The target is a DUF4936 family protein from Massilia.

Target sequence: MFDLYVYYKVRDENADALEMYLRIMQAEVGAATGVYGEIRHRPESKDGLRTWMEIYPGAGEGFEAALKAAVQEAGILPLIEDARHAEVFVEPEPCA

Starting antibody Fv, numbered sequentially along its heavy (H:) and light (L:) chains: VH: EVKLVESGGGLVKPGGSLKLSCAASGFDIEGRRMSWVRQTPEKRLEWVVSIYLLDKPGYLDSVKGRFTVSRDNARNILYLQMTSLRSEDTAMYFCARITRNFVNPDPGMNVWGAGTSVTVSS VL: DVLMTQTPLSLPVSLGDQASISCRSSQTLLQINGYNFLDWFLQKPGQSPKLLIYKASDRASGVPDRFSGSGSGTDFTLKISRVEAEDLGVYYCFQMQILSLTFGGGTKLEIK

Folding the sequences together gives this model.
């Protein structure tokens, strides 16, 4: 089990369209995997670009493959300025 | 060229079984949303089932427990196993790739086969 | 489930006429971002359904501009400004939510 963070840049003119597709995609992924994603972005935009973050807490085996398929089916990649950057986080050593 | 070809329809008595096949070409079905849609003799379209992420299907309530969707990704074939057939299951069955249409959908994002006919009659 | 009601069920026209088809959903199709996920399909005689309009008002590739979609929420309309012979067939409205995919009952556009 791990937490998956995915971030990228989004042009301001694509923000509304991306949010719509991303929420629909995350709901479908949640229904299939039990992992319900969240969306955050930085409070400021620079040169018409804003950093977005998708957050997937408690992801398990097969989640990244399912997310990749969902991203392709949702058609969101043209709305993203660059590649999606993924970072994996785990809980620190448990105390018990 | 994106193409879907259904087969396996026919005449069957109530309570019987049929297995429909849908051969896909021009794209890989693995990981993609695939659906069966039926058209009744009254020309009403009725969504039957979709299979998508992790091959988890969503079924029309009236077919749950009687119909099973599956796919063979290596052969690029979608299946519909139908059991306990009833007269109301009489329809033309289409295999379809139906997606959320956002921007300039490609021809391969909204593709239907020609259908295979299923008649359930005593 | 979301019920989709189309009217009329049959629409006889002469070539060159305007035609108008109504679709009403039992639940709103308006998303929080302002888009309506309502599609229109055309099934020509002897063919399978093909996408005509998506997001209530956007024409699919290759669809002539005599086709226009409008409406929001629960009430939607497809209009054909000058009917041509190639426009004849059955029109269906369609919605897709996560657990619900439904078609309208169909409208047969036919020559008087």

All the structures and binding outcomes below are computer predictions, not laboratory measurements.

## Design 1: Glycine and isoleucine

What happens with H:Leu54 to Gly and H:Val103 to Ile?

Prediction: Binding is expected to weaken sharply. H:Leu54, in CDR-H2, rests against target Thr33 and Ala66, while H:Val103, in CDR-H3, only grazes target Tyr21. The mutant cannot be placed reliably on the target, perhaps because glycine has no side chain to replace the leucine's packing.

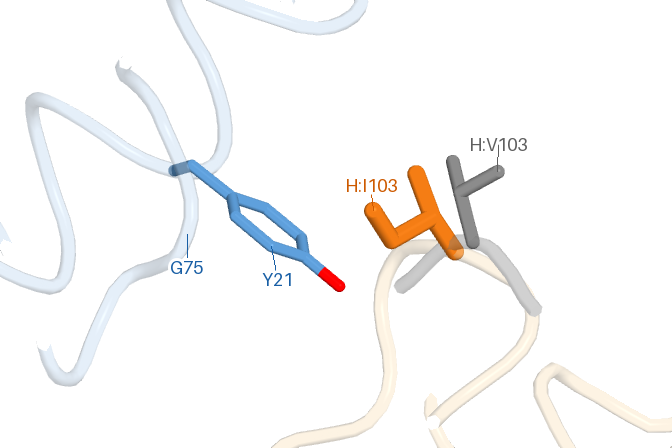
H:Val103 to Ile, overlaid on the earlier pose near target Tyr21 and Gly75, with the old side chain gray, the new one orange and the target blue. Here and below, any dashes link polar atoms that lie close in one sampled model; a bond that most other predictions lack is treated as absent in the text.

## Design 2: Tyrosine and serine

How do H:Gly58 to Tyr and L:Ile32 to Ser fare?

Prediction: The pair is predicted to strengthen binding, and both are carried forward. Neither position had a steady contact, but the tyrosine now brushes target Ala31 and Ala32. Nearby, H:Lys56 shifts its hydrogen bond from the backbone of target Ala32 to that of Ala31. These small changes do not clearly explain the gain.

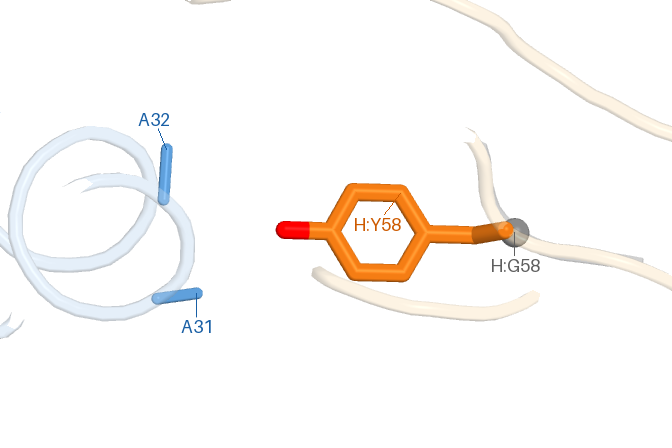
H:Gly58 to Tyr beside target Ala31 and Ala32.

## Design 3: Two mutations in CDR-H2

What about H:Tyr52 to Ser with H:Leu54 to Ile?

Prediction: This is predicted to be very damaging, and the antibody sits differently. H:Tyr52 lay against target Glu28 and Glu73, whereas the serine meets Ile24. The isoleucine leaves target Thr33 and Ala66 for Arg23 and Ala27. The original pair may help hold this loop in position.

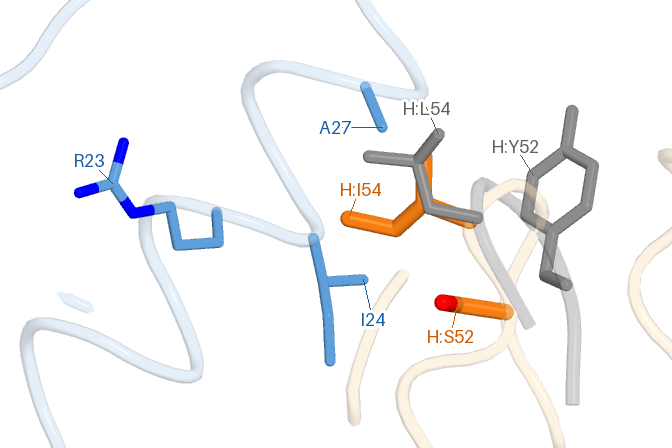
H:Tyr52 to Ser and H:Leu54 to Ile near target Arg23, Ile24 and Ala27, with the old binder overlaid on the new pose.

## Design 4: Two leucines and an arginine

What follows from H:Leu53 to Phe, H:Leu54 to Ile and H:Arg100 to Gln?

Prediction: Modelled binding is far weaker, with no dependable pose. H:Leu53 had nestled among target Val29, Ala32, Ala69 and Ala70, where a rigid ring may fit poorly. Neutral glutamine also cannot keep the arginine's salt bridge to target Glu28.

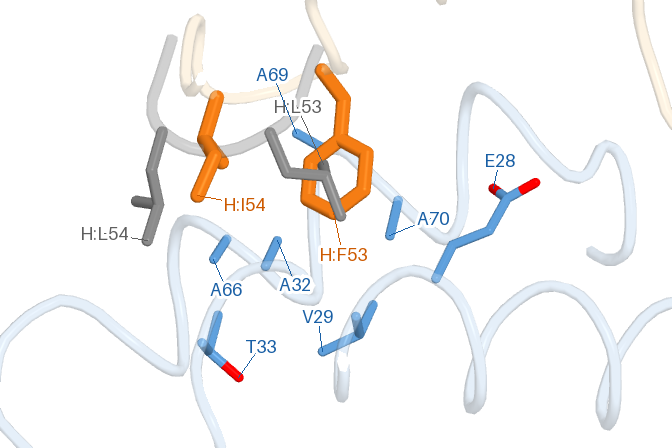
H:Leu53 to Phe and H:Leu54 to Ile among target Val29, Ala32, Thr33, Ala66, Ala69 and Ala70.

## Design 5: Three new rings

How does the antibody take H:Tyr58 to His, H:Ile98 to Phe and L:Tyr35 to Phe?

Prediction: The trio is predicted to weaken binding greatly. H:Tyr58 touched the target lightly, H:Ile98 had no lasting contact, and L:Tyr35 leaned on target Met20. No trustworthy complex emerges, and the old contacts point to no single cause.

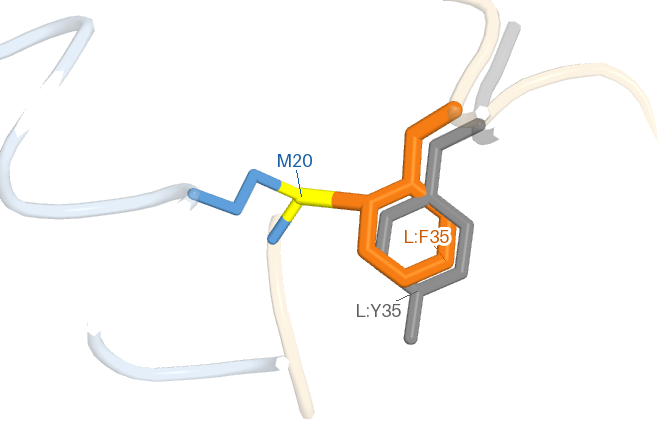
L:Tyr35 to Phe beside target Met20.

## Design 6: Two tyrosines

What do H:Tyr52 to Met and L:Tyr35 to Phe do together?

Prediction: They are predicted to be highly damaging, leaving the pose uncertain. Phenylalanine preserves the ring that met target Met20, but methionine gives up the flat surface against target Glu28 and Glu73, making it the likelier culprit.

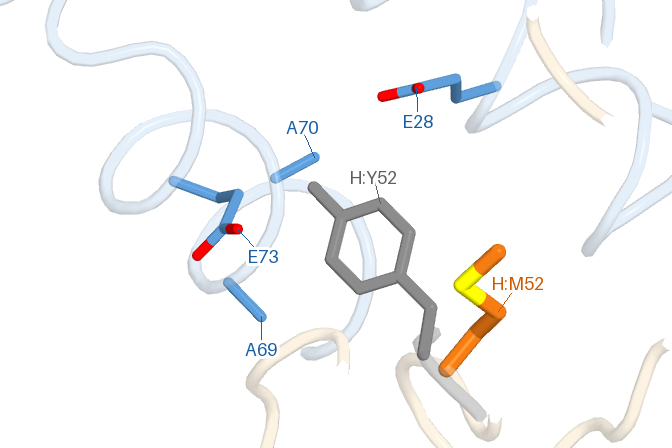
H:Tyr52 to Met, overlaid on the earlier pose near target Glu28 and Glu73.

## Design 7: Tryptophan, aspartate and isoleucine

What comes of H:Tyr52 to Trp, H:Leu54 to Asp and L:Tyr35 to Ile?

Prediction: Computed binding falls steeply. Tryptophan keeps the tyrosine's partners, adds target Val29, Ala32 and Ala70, and hydrogen bonds to Glu73. However, the aspartate loses target Thr33 and Ala66, H:Leu53 loses Ala69 and Ala70, and L:Ile35 meets Tyr21 instead of Met20. Extra contacts at one position apparently cannot offset the disruption around it.

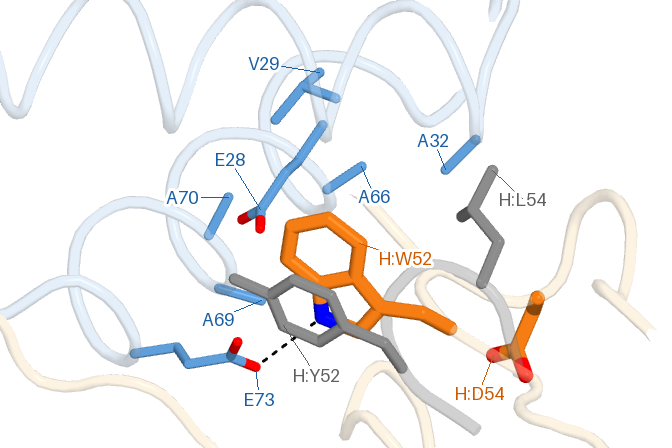
H:Tyr52 to Trp and H:Leu54 to Asp near target Glu28, Val29, Ala66, Ala70 and Glu73.

## Design 8: Three hydrophobic positions

Where do H:Leu53 to Gly, H:Phe102 to Asn and L:Phe37 to Arg lead?

Prediction: Much weaker binding is expected, and no pose is convincing. Both phenylalanines covered target Met20 and Ile24, and H:Phe102 also met Tyr21. Polar replacements may suit that greasy surface poorly, while glycine removes the leucine's packing.

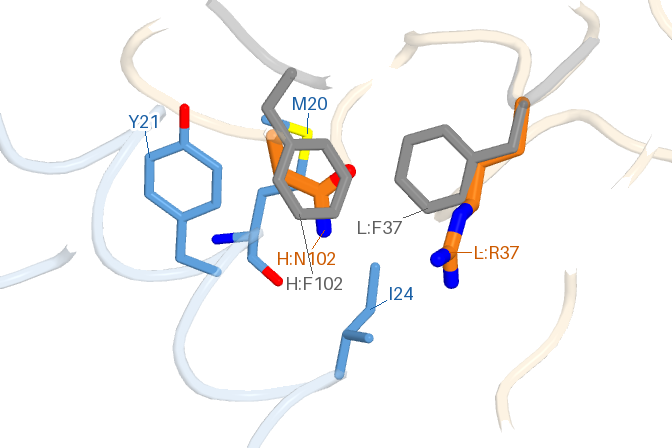
H:Phe102 to Asn and L:Phe37 to Arg, overlaid on the earlier pose by target Met20, Tyr21 and Ile24.

## Design 9: Across the heavy-chain loops

What is the effect of H:Arg33 to Lys, H:Leu54 to Tyr and H:Val103 to Leu?

Prediction: The set is predicted to be severely damaging, with no reliable placement. H:Arg33 formed a salt bridge with target Glu28, and H:Val103 held Tyr21 through packing and a backbone hydrogen bond. Lysine's shorter reach or the added bulk of the other two could be responsible.

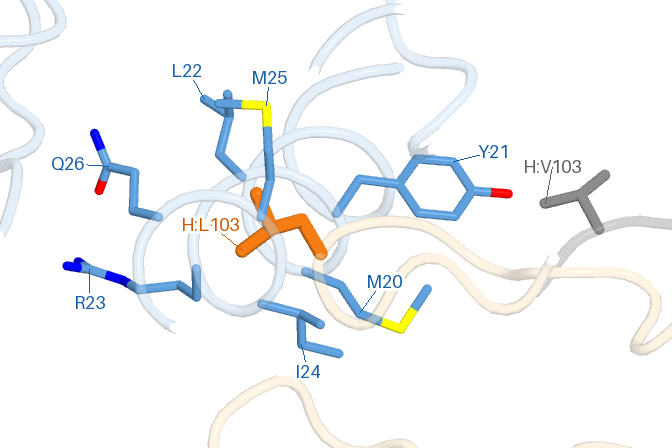
H:Val103 to Leu, overlaid on the earlier pose beside target Met20 through Gln26.

## Design 10: Tyrosine, proline and isoleucine

How about H:Arg32 to Tyr, H:Lys56 to Pro and L:Tyr35 to Ile?

Prediction: These are predicted to weaken binding substantially, and the pose is unresolved. H:Arg32 only skimmed target Glu73, but H:Lys56 donated a hydrogen bond to the target Ala31 backbone, which proline cannot do. Losing the ring against target Met20 may add to the cost.

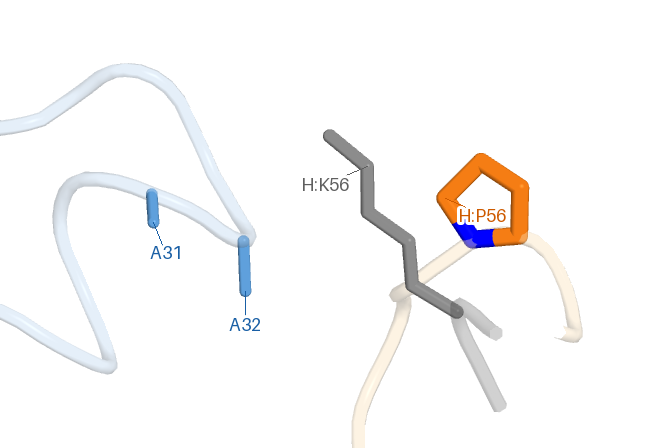
H:Lys56 to Pro beside target Ala31 and Ala32.

## Design 11: Methionine, proline and glycine

What changes with H:Leu54 to Met, H:Val103 to Pro and L:Asn33 to Gly?

Prediction: The combination is predicted to be advantageous and becomes the best design so far. Methionine keeps target Thr33 and Ala66, proline stays against Tyr21 without the backbone hydrogen bond, and glycine loosens contact with Met20. H:Arg33 gains a salt bridge to target Glu73, and L:Phe37 picks up Tyr21. Proline may steady CDR-H3, though no mutation can be credited alone.

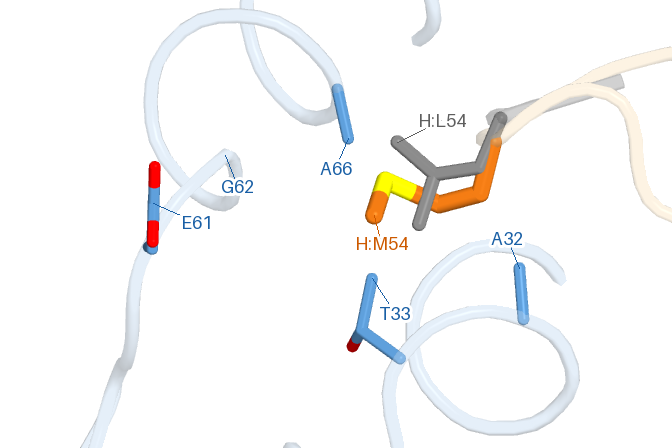
H:Leu54 to Met near target Thr33, Gly62 and Ala66.

## Design 12: Asparagine, phenylalanine and glutamate

What results from H:Arg32 to Asn, H:Tyr58 to Phe and L:Tyr35 to Glu?

Prediction: Binding is predicted to weaken markedly, with no credible pose. Both heavy-chain residues made only glancing contacts, whereas L:Tyr35 rested on target Met20. A charged glutamate is plausibly a poor partner for that nonpolar side chain.

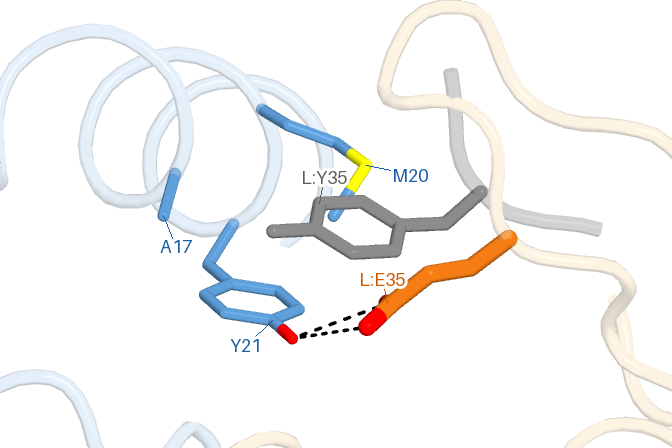
L:Tyr35 to Glu near target Ala17, Met20 and Tyr21.

## Design 13: Three smaller residues

How do H:Phe102 to Pro, L:Asn36 to Ser and L:Gln97 to Gly perform?

Prediction: They are predicted to strengthen binding, and all three are kept. The phenylalanine lay against target Tyr21, while the proline meets Ala74 and Gly75. H:Asn104 also gains target Gly75, and H:Leu53 gains Glu28. Neither light-chain position has a steady contact before or after, so a reshaped CDR-H3 is a plausible explanation, though indirect effects remain possible.

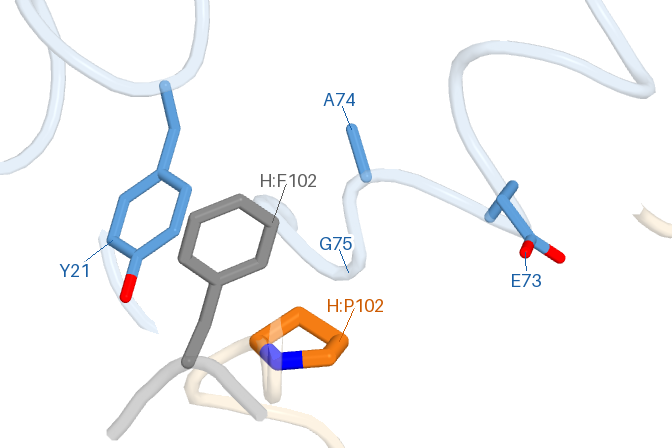
H:Phe102 to Pro near target Tyr21, Glu73, Ala74 and Gly75.

## Design 14: Valine and aspartate

What if we make H:Leu53 to Val and H:Thr99 to Asp?

Prediction: A large loss of binding is predicted, and the pose becomes doubtful. Valine may be too short to span the leucine's hydrophobic patch. H:Thr99 grazed target Glu73, so aspartate there could also bring charge repulsion.

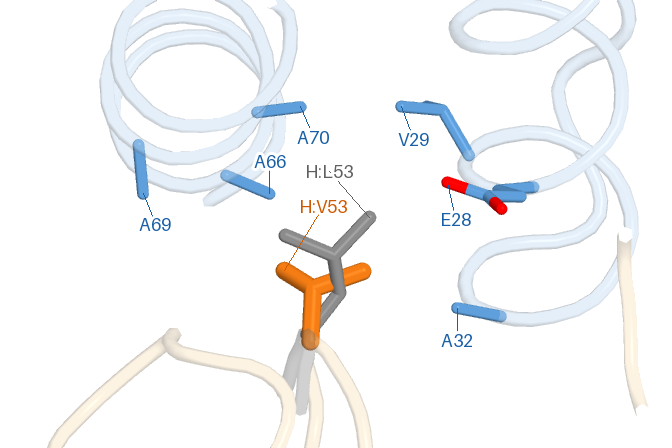
H:Leu53 to Val among target Val29, Ala32, Ala69 and Ala70.

## Design 15: CDR-H1 and CDR-L1

What do H:Arg32 to Lys, L:Tyr35 to Phe and L:Phe37 to Val bring?

Prediction: They are predicted to be tolerated, with binding about unchanged, and are not carried forward. Lysine sits more fully against target Glu73, while H:Arg33 trades its salt bridge there for a backbone hydrogen bond. L:Phe35 adds target Asp16 to Ala17 and Met20, and L:Val37 keeps Met20 but loses Tyr21 and Ile24. Gains and losses may cancel.

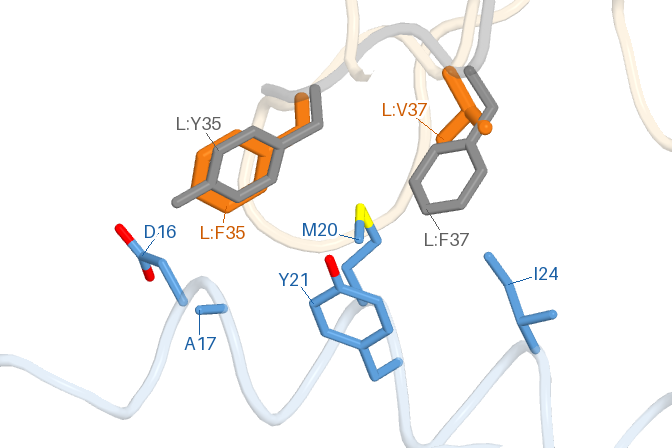
L:Tyr35 to Phe and L:Phe37 to Val beside target Asp16, Ala17, Met20, Tyr21 and Ile24.

## Design 16: Histidine and lysine

How does binding respond to H:Leu53 to His and H:Arg97 to Lys?

Prediction: It is expected to be far weaker, with no well-defined complex. Histidine brings polarity to a largely hydrophobic patch. Lysine keeps the positive charge but may not reproduce the arginine's salt bridge to target Glu73.

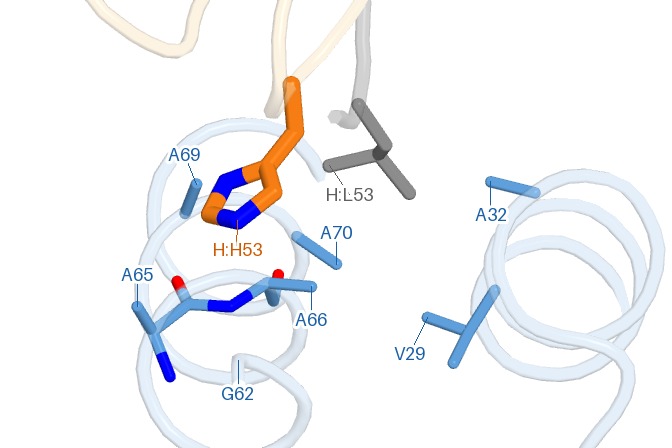
H:Leu53 to His, overlaid on the earlier pose near target Val29, Ala32, Ala69 and Ala70.

## Design 17: Phenylalanine and valine

What happens when H:Leu53 to Phe accompanies H:Pro102 to Val?

Prediction: The pair is predicted to be strongly damaging. The ring gains target Ala66 but loses Glu28 and Ala69. Valine gives up target Ala74 and Gly75 for a faint touch on Tyr21, and H:Asn104 loses Gly75 too. Poorer seating of either loop could account for the drop.

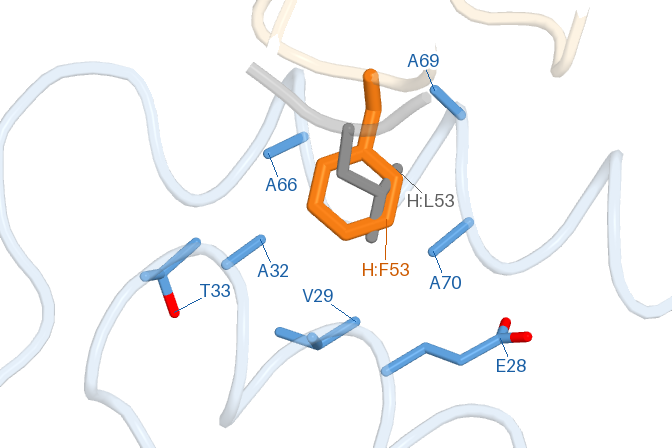
H:Leu53 to Phe among target Glu28, Val29, Ala32, Ala66, Ala69 and Ala70.

## Design 18: Leucine and phenylalanine

What is the outcome of H:Tyr58 to Leu and H:Arg97 to Phe?

Prediction: They are predicted to weaken binding drastically, and the antibody finds no dependable position. H:Tyr58 only brushed target Ala31 and Ala32, so losing the arginine's salt bridge to target Glu73 seems the likelier cause.

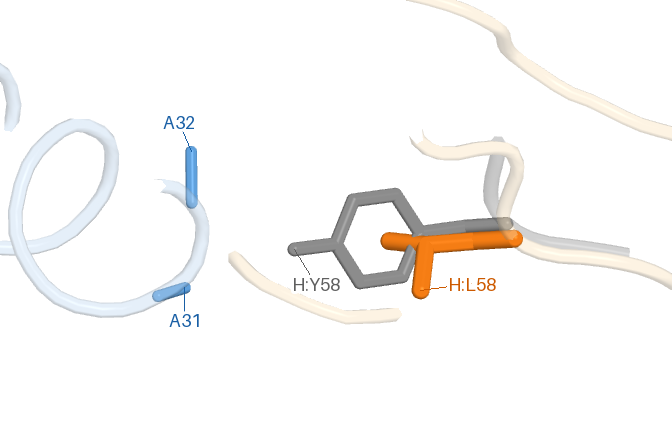
H:Tyr58 to Leu, overlaid on the earlier pose beside target Ala31 and Ala32.

## What this target wants

Design 13 is the best overall, with a confidently modelled interface and far stronger predicted binding than the start. It combines the mutations of designs 2, 11 and 13.

Final sequence: VH: EVKLVESGGGLVKPGGSLKLSCAASGFDIEGRRMSWVRQTPEKRLEWVVSIYLMDKPYYLDSVKGRFTVSRDNARNILYLQMTSLRSEDTAMYFCARITRNPPNPDPGMNVWGAGTSVTVSS VL: DVLMTQTPLSLPVSLGDQASISCRSSQTLLQSGGYSFLDWFLQKPGQSPKLLIYKASDRASGVPDRFSGSGSGTDFTLKISRVEAEDLGVYYCFQMGILSLTFGGGTKLEIK

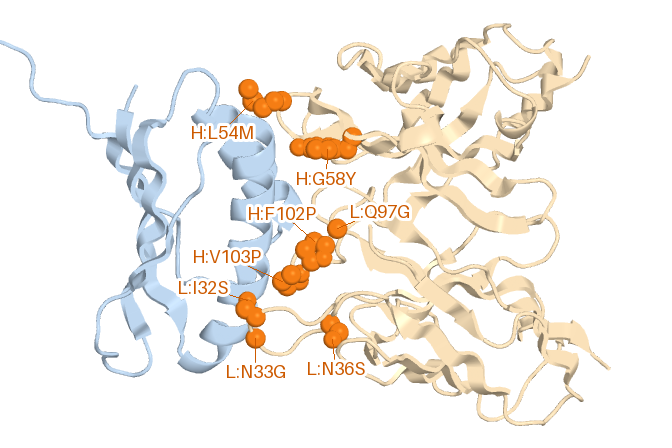
The final complex, with the target pale blue, the binder pale orange and side chains that differ from the start as orange spheres.

Because mutations always came in groups, preferences at single positions are inferences. The predictions favor arginines at H:33, H:97 and H:100 to pair with target Glu28 and Glu73, with H:Tyr52 lying against both glutamates. They favor leucine at H:53 for target Val29 and the surrounding alanines, flexible, nonpolar methionine at H:54 by Ala66, and H:Lys56 and H:Tyr58 beside Ala31 and Ala32.

In CDR-H3, the favored design sets H:Pro102 against target Ala74 and Gly75, H:Pro103 against Tyr21 and Leu79, and H:Asn104 against Gly75 and Pro78. Around target Met20, the predictions prefer an aromatic ring at L:35 and a hydrophobic side chain at L:37, with some freedom in size.

They disfavor resizing H:Leu53, replacing H:Tyr52 or the salt-bridging arginines, even with similar residues, and putting charges at the packing positions H:54, L:35 and L:37.